User: An exposed methionine sits on a helix of my target, a VRR-NUC domain-containing protein from Bacillota. How does the starting minibinder meet it and the surface around it?

Target: MGKEKVFENKVKSFLKMNDAYFFKYWGGGNFTKAGVPDIIACIKGRFMGIEIKGPNGKPTELQIHNLKKIDDAGGYGILLYPKDFKIFMNLIHSITTPYRYGHSEDDIFYQGMEEEMYKVLKGVWFHDG

Starting binder: MSRRDRGLSKETIRILRILDEILFGLKVAYFEVYDAKARNPKNGKKKKRYERIMEELEKLIKRVKELIEELEQ

Co-folded model of the target and the binder:
Amino acid sequence: MGKEKVFENKVKSFLKMNDAYFFKYWGGGNFTKAGVPDIIACIKGRFMGIEIKGPNGKPTELQIHNLKKIDDAGGYGILLYPKDFKIFMNLIHSITTPYRYGHSEDDIFYQGMEEEMYKVLKGVWFHDG
Amino acid sequence: MSRRDRGLSKETIRILRILDEILFGLKVAYFEVYDAKARNPKNGKKKKRYERIMEELEKLIKRVKELIEELEQ
Repeated sequence: MGKEKVFENKVKSFLKMNDAYFFKYWGGGNFTKAGVPDIIACIKGRFMGIEIKGPNGKPTELQIHNLKKIDDAGGYGILLYPKDFKIFMNLIHSITTPYRYGHSEDDIFYQGMEEEMYKVLKGVWFHDG
Repeated sequence: MSRRDRGLSKETIRILRILDEILFGLKVAYFEVYDAKARNPKNGKKKKRYERIMEELEKLIKRVKELIEELEQ
């Protein structure tokens, strides 16, 4: 099994563990949209497009374009490498922890974490602009 | 509704916060072991050991979730 597929399985396992609604986007048909992220997920009302890469994988320009369009629409456009998995876990925890939504100090802390973790993940592809 | 509006005390909410962070730490540990297993694909003894540790971590995750649910009742 290739390193990208191993990492994809790891990401899917983590999403399942956190009760995310997600599916693999299959883009191989004649009428499918090109460059759409590998995984489309909904987590506590957040729309996420997650492009999975092995350690040395490079996104196409079309893949980057789609991530930017998701970000522009208010969702999360994520290019995800194995080295960034812990940042991704912290993002998902900041979104899903129930104790964020019941106490103002926790809300502020986890909102700040959510914003910071997404900025880091976005920095992988969202330059330079 | 907030945890406070459901009648949970401030002390109970603090305990629940700690348990949630422990739960997250167990998830992180699970995926650290997952990576260790993936780095040793041809070593059957290490693979079986890591699989056992992952199984134990899953049990701990389930148990901590049960404690959280009990305290929220």

Advisor: That is target Met17, and binder Lys27, Tyr30, Phe31 and Ile61 gather around it. The binder's first helix supplies most of the interface, from Arg17 beside target Asp106 to Asp35 beside target Lys10. Every structure and every effect on binding here is computed by a predictive model, not measured. Each variant is compared with the baseline, the best design so far.

User: What does Arg4Leu + Leu16Tyr do?

Advisor: It performs about the same in silico, so neither change is kept. In the binder's opening loop, Arg4 grazes target His103, whereas Leu4 rests on Pro98. On the first helix, Tyr16 keeps leucine's contact with target Tyr99, adds Pro98 and hydrogen-bonds to the Tyr99 backbone. Lost hydrogen bonds from binder Glu21 and Glu72 may offset these gains.

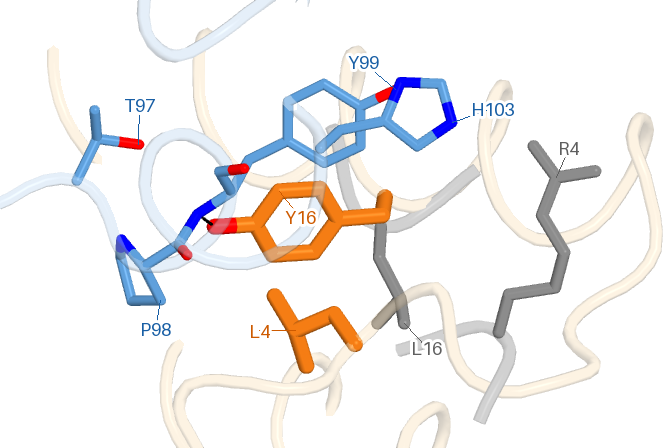
Arg4Leu + Leu16Tyr near target Thr97, Pro98, Tyr99 and His103, with old side chains gray, new ones orange and target residues blue. Only one of the repeated predictions is pictured each time, with dashes for its possible hydrogen bonds; the discussion ignores those that don't recur across predictions.

User: And Phe31Asp?

Advisor: That is a far poorer predicted binder. Phe31, on the first helix, nestles among target Lys10, Ser13, Phe14, Met17, Phe85 and Met89. Aspartate still touches Phe85 and Met89 and forms salt bridges with Lys10 and Lys86, but the binder shifts. Charge pairs probably cannot replace a large ring in this mostly hydrophobic pocket.

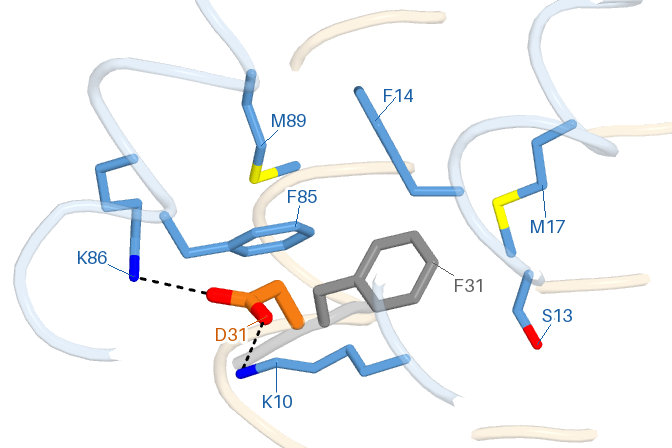
Phe31Asp among target Lys10, Phe14, Met17, Phe85, Lys86 and Met89.

User: How about Phe24Arg + Glu72Gln?

Advisor: Predicted binding is essentially unchanged, and the baseline stays. Phe24, midway along the first helix, lies against target Met89, Asn90 and His93. In a shifted pose, arginine loses Met89 but stays against His93 and hydrogen-bonds to Asn90, so its long stem and polar tip may be a fair substitute. On the second helix, position 72 trades a hydrogen bond to target Tyr99 for contact with Pro98.

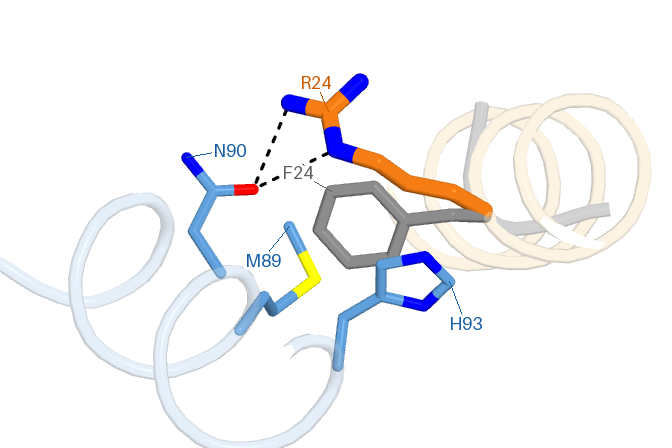
Phe24Arg beside target Met89, Asn90 and His93.

User: What happens with Arg3Glu?

Advisor: It ties with the baseline in silico and is not kept. Arg3 leans on target Pro98 and Tyr99, while glutamate finds no lasting partner, which suggests this loop contact contributes little.

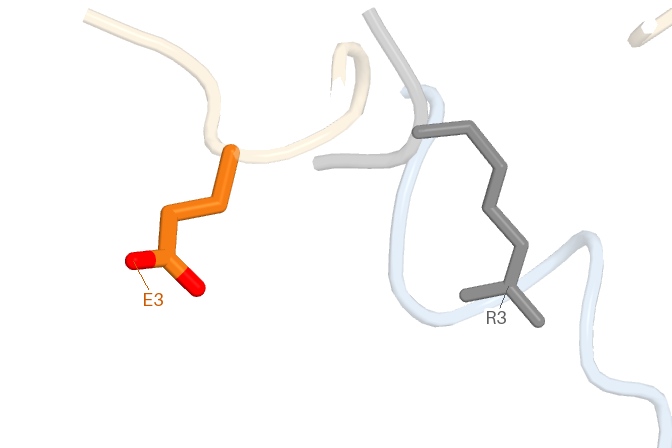
Arg3Glu, with the old binder laid onto the new pose and no target residue near enough to draw.

User: And Tyr30Ser + Asp35Trp?

Advisor: This variant underperforms badly in silico. In the baseline's first helix, Tyr30 covers target Met17 and Asp35 forms a salt bridge with target Lys10. The variant cannot be placed reliably, so its contacts are unknown. Losing the ring, losing the charge or adding tryptophan's bulk could each be responsible.

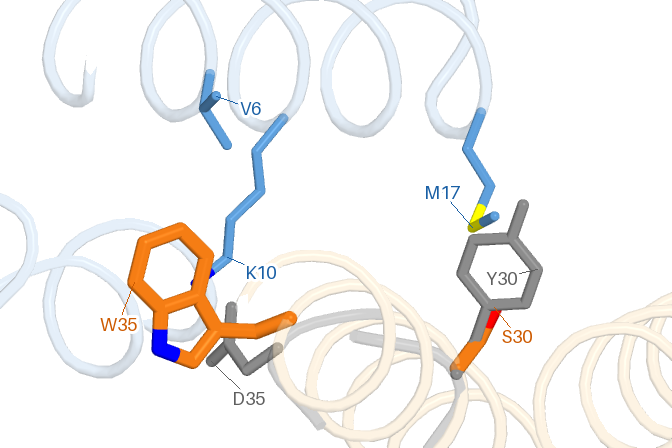
Tyr30Ser + Asp35Trp laid onto the baseline's pose, near target Val6, Lys10 and Met17.

User: What about Phe24His + Asp35Tyr?

Advisor: It is a much poorer predicted binder, with no trustworthy position on the target. Histidine offers a smaller, more polar ring where Phe24 meets target Met89, Asn90 and His93, and tyrosine cannot form the salt bridge to target Lys10. The two effects cannot be separated.

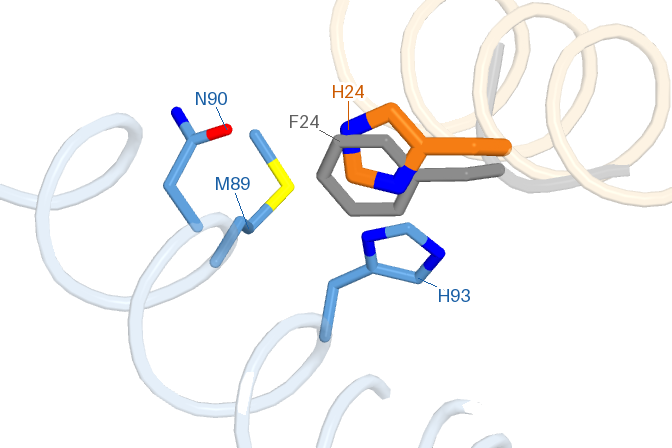
Phe24His laid onto the baseline's pose, beside target Met89, Asn90 and His93.

User: How does Tyr30Leu + Phe31Leu fare?

Advisor: In silico it underperforms by a wide margin. Leu30 still touches target Met17. Leu31 keeps target Phe14, Met17 and Phe85 but no longer reaches Lys10, Ser13 or Met89, and binder Ile61 comes away from Met17. Hydrophobicity alone seems insufficient, and one or both positions probably need the broad face of a ring.

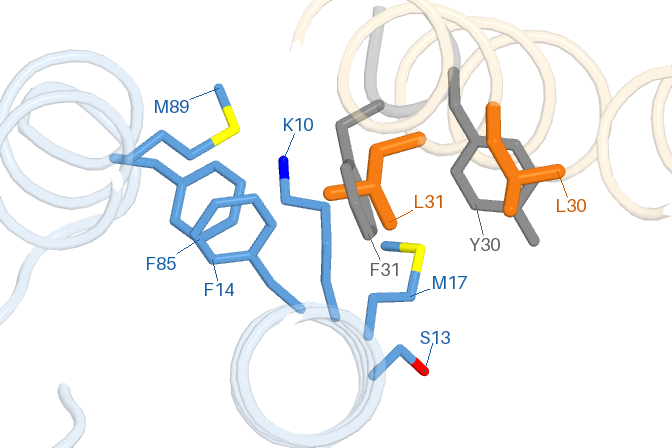
Tyr30Leu + Phe31Leu among target Lys10, Ser13, Phe14, Met17, Phe85 and Met89.

User: And Tyr30Glu + Phe31Tyr?

Advisor: The pair makes a far poorer predicted binder, whose placement is too uncertain to read contacts from. Glutamate puts a charge where a ring lay on target Met17, and tyrosine adds a hydroxyl to the ring that faced target Phe14 and Phe85. This variant alone cannot show which matters.

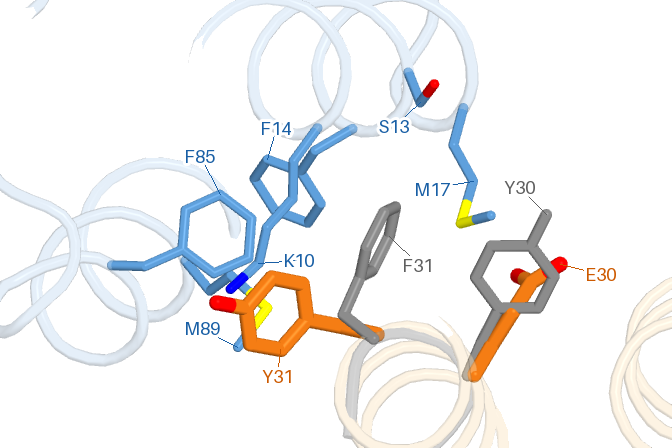
Tyr30Glu + Phe31Tyr laid onto the baseline's pose, near target Ser13, Phe14, Met17 and Phe85.

User: What comes of Phe24Leu + Asp35Asn?

Advisor: It underperforms heavily in silico. Leu24 holds target His93 but loses Met89 and Asn90, while Asn35 reduces the salt bridge with target Lys10 to a hydrogen bond. The binder moves, and its Arg17 and Glu21 part from target Asp106 and Tyr110. Thinner packing, the missing charge or both may explain the drop.

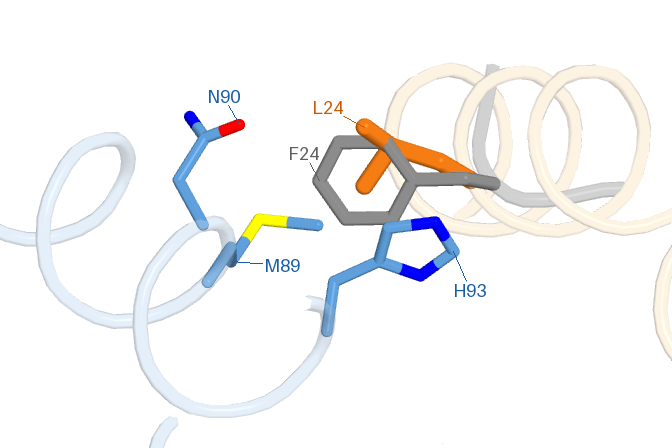
Phe24Leu beside target Met89, Asn90 and His93.

User: And Ser2Glu?

Advisor: It is an equivalent predicted binder, so the baseline stands. Ser2, in the opening loop, has no stable partner, and glutamate only brushes target Tyr101.

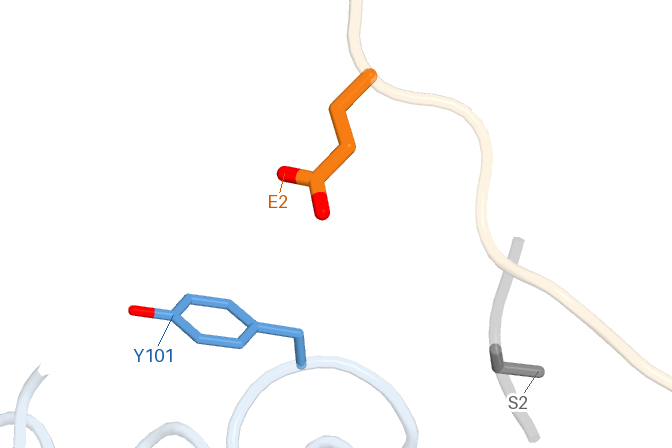
Ser2Glu near target Tyr101, with the old binder laid onto the new pose.

User: What does Tyr30Gln do?

Advisor: It gives a far poorer predicted binder. Tyr30 lies on target Met17, and with glutamine no dependable pose emerges. This single change shows that position 30 matters in its own right. Aromatic rings pack well against methionine's sulfur, which could explain why the serine, leucine and glutamate variants also fall behind.

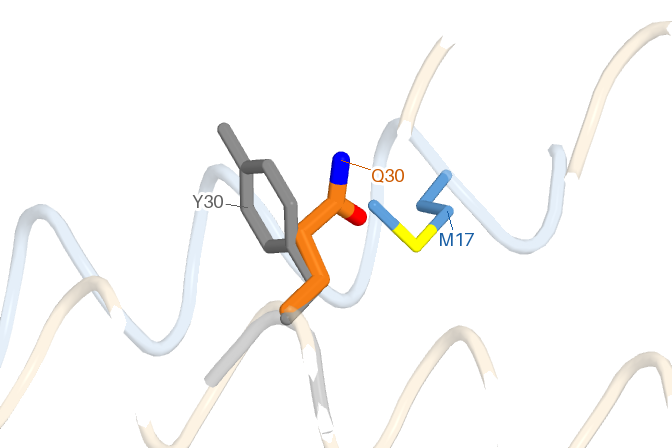
Tyr30Gln laid onto the baseline's pose, beside target Met17.

User: How about Asp5Val + Tyr34Phe?

Advisor: The variant is level with the baseline in silico and is not kept. Loop position 5 has no steady partner either way. On the first helix, Phe34 lies along target Lys10 as tyrosine does and also reaches Val6, so the hydroxyl appears dispensable.

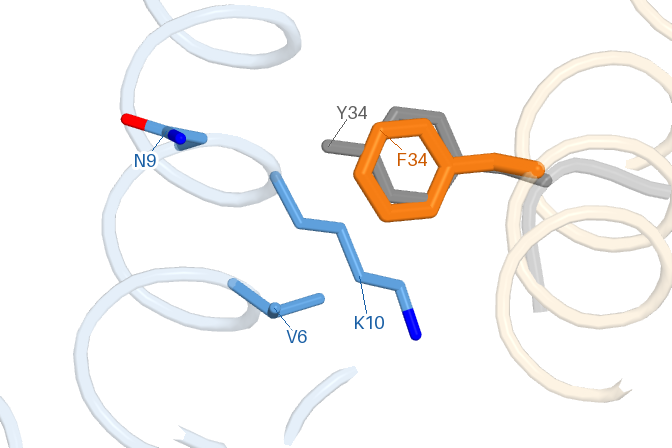
Tyr34Phe near target Val6, Asn9 and Lys10.

User: And Ser2Ala?

Advisor: It is neither a better nor a poorer predicted binder, so the starting design remains the baseline. Neither side chain settles on the target. Elsewhere, binder Lys65 gains a hydrogen bond to the backbone of target Met17, and binder Glu72 loses its bond to target Tyr99.

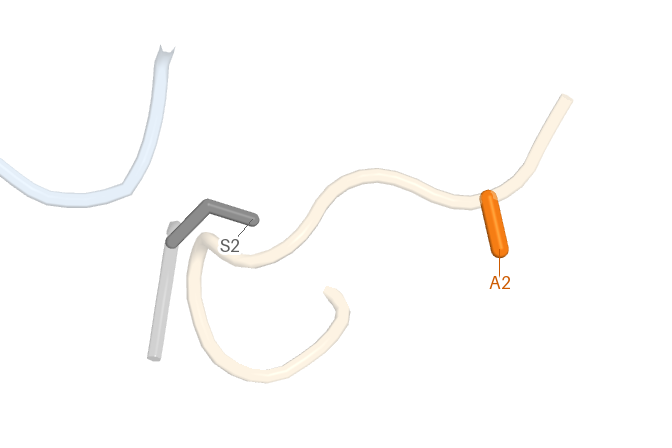
Ser2Ala, with the old binder laid onto the new pose and no target residue near enough to draw.

User: What happens with Asp20Ser + Phe31Tyr?

Advisor: This is a better predicted binder, and both changes enter the baseline. Tyr31 keeps phenylalanine's contacts except target Met89, and adds hydrogen bonds to target Ser13 and the backbones of Ser13 and Phe14. Earlier on the same helix, Asp20 hydrogen-bonds to target Thr97 and touches Tyr99, whereas serine only skims His93, Thr97 and Pro98.

A ring that both fills the pocket and forms hydrogen bonds is a plausible source of the gain, though neither change is tested alone. Since Tyr31 is accommodated here, glutamate looks the likelier problem in Tyr30Glu + Phe31Tyr.

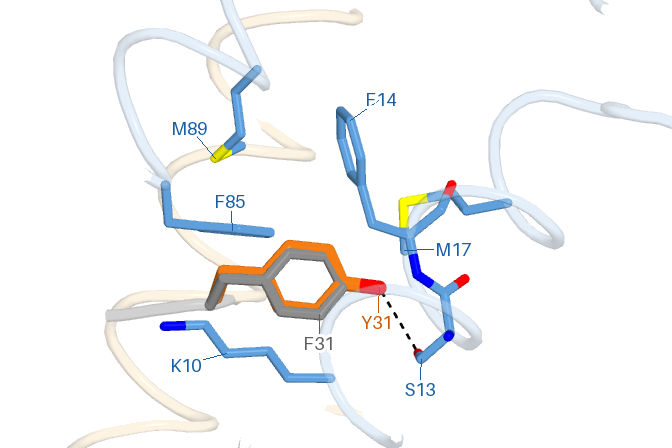
Phe31Tyr among target Lys10, Ser13, Phe14, Met17, Phe85 and Met89.

User: And Phe24Gln + Asp35Gln?

Advisor: It underperforms the new baseline severely in silico and has no reliable pose. It removes both the ring against target Met89, Asn90 and His93 and the charge facing target Lys10. Every variant lacking Asp35 fares badly, while one lacking Phe24 holds level. That points toward the salt bridge, although Asp35 is never changed alone.

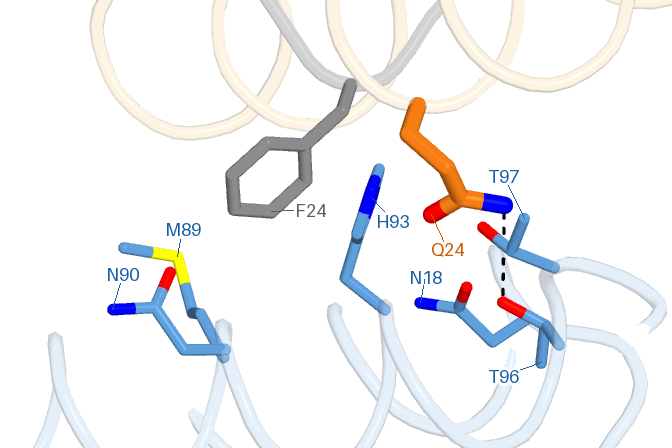
Phe24Gln near target Asn18, Met89, Asn90, His93, Thr96 and Thr97.

User: What about Arg17Gly?

Advisor: It outperforms the baseline in silico and is carried forward. In the baseline, binder Arg17 on the first helix forms a salt bridge with target Asp106 and rests on Tyr110. Glycine merely grazes target Tyr101, the pose shifts, and binder Glu21 loses its hydrogen bond to Tyr110. These losses do not explain the gain. Removing a long side chain may let the helix seat differently, but that is conjecture.

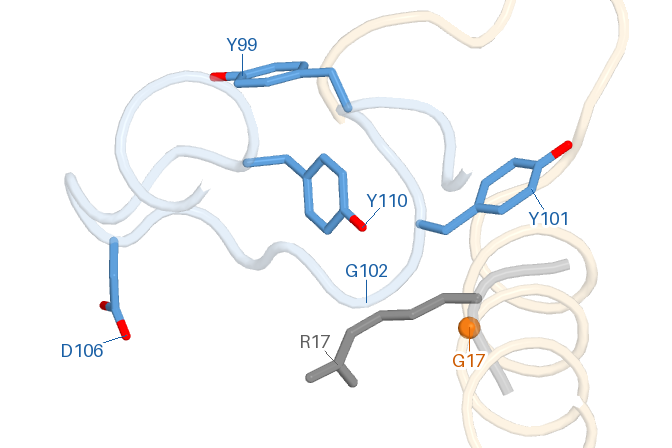
Arg17Gly near target Tyr99, Tyr101, Gly102, Asp106 and Tyr110.

User: Which design is best overall?

Advisor: The one carrying Arg17Gly + Asp20Ser + Phe31Tyr. It is a far better predicted binder than the start, and its interface is modelled with confidence.

Final binder: MSRRDRGLSKETIRILGILSEILFGLKVAYYEVYDAKARNPKNGKKKKRYERIMEELEKLIKRVKELIEELEQ

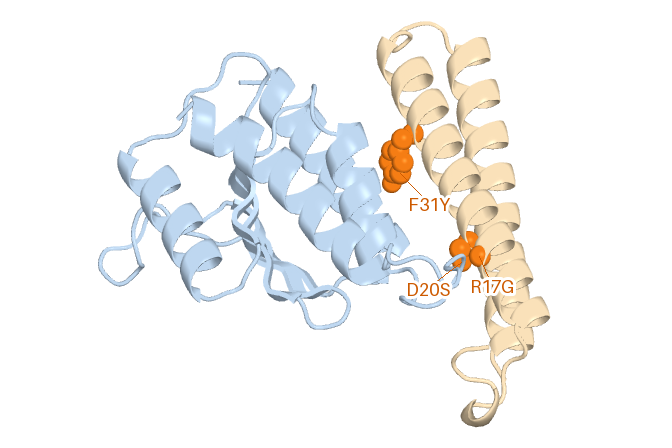
The whole final complex, with the target pale blue, the binder pale orange and the side chains that differ from the start as orange spheres.

User: So what does this target want from a binder?

Advisor: The predictions favor a helix presenting neighboring aromatic rings: Tyr30 against target Met17, and a ring at 31 in the pocket by target Phe14 and Phe85. In the best design that ring is a tyrosine, hydrogen-bonded to target Ser13. They also favor keeping Asp35 paired with target Lys10, with either tyrosine or phenylalanine at 34 alongside. Position 24 seems to need a side chain that reaches both target Asn90 and His93, as phenylalanine and arginine do.

Around this core, binder Lys27 and Ile61 flank target Met17, Lys27 hydrogen-bonds to target Asn18, Val28 meets target Lys86, and Lys65 pairs with target Asp19, though no variant tests these positions.

The predictions argue against non-aromatic replacements at 30 and 31 and, less certainly, against removing the charge at 35. Changes in the binder's opening loop bring no computed benefit, and the best design does without the salt bridge from position 17 and the hydrogen bond from position 20, carrying small residues at both.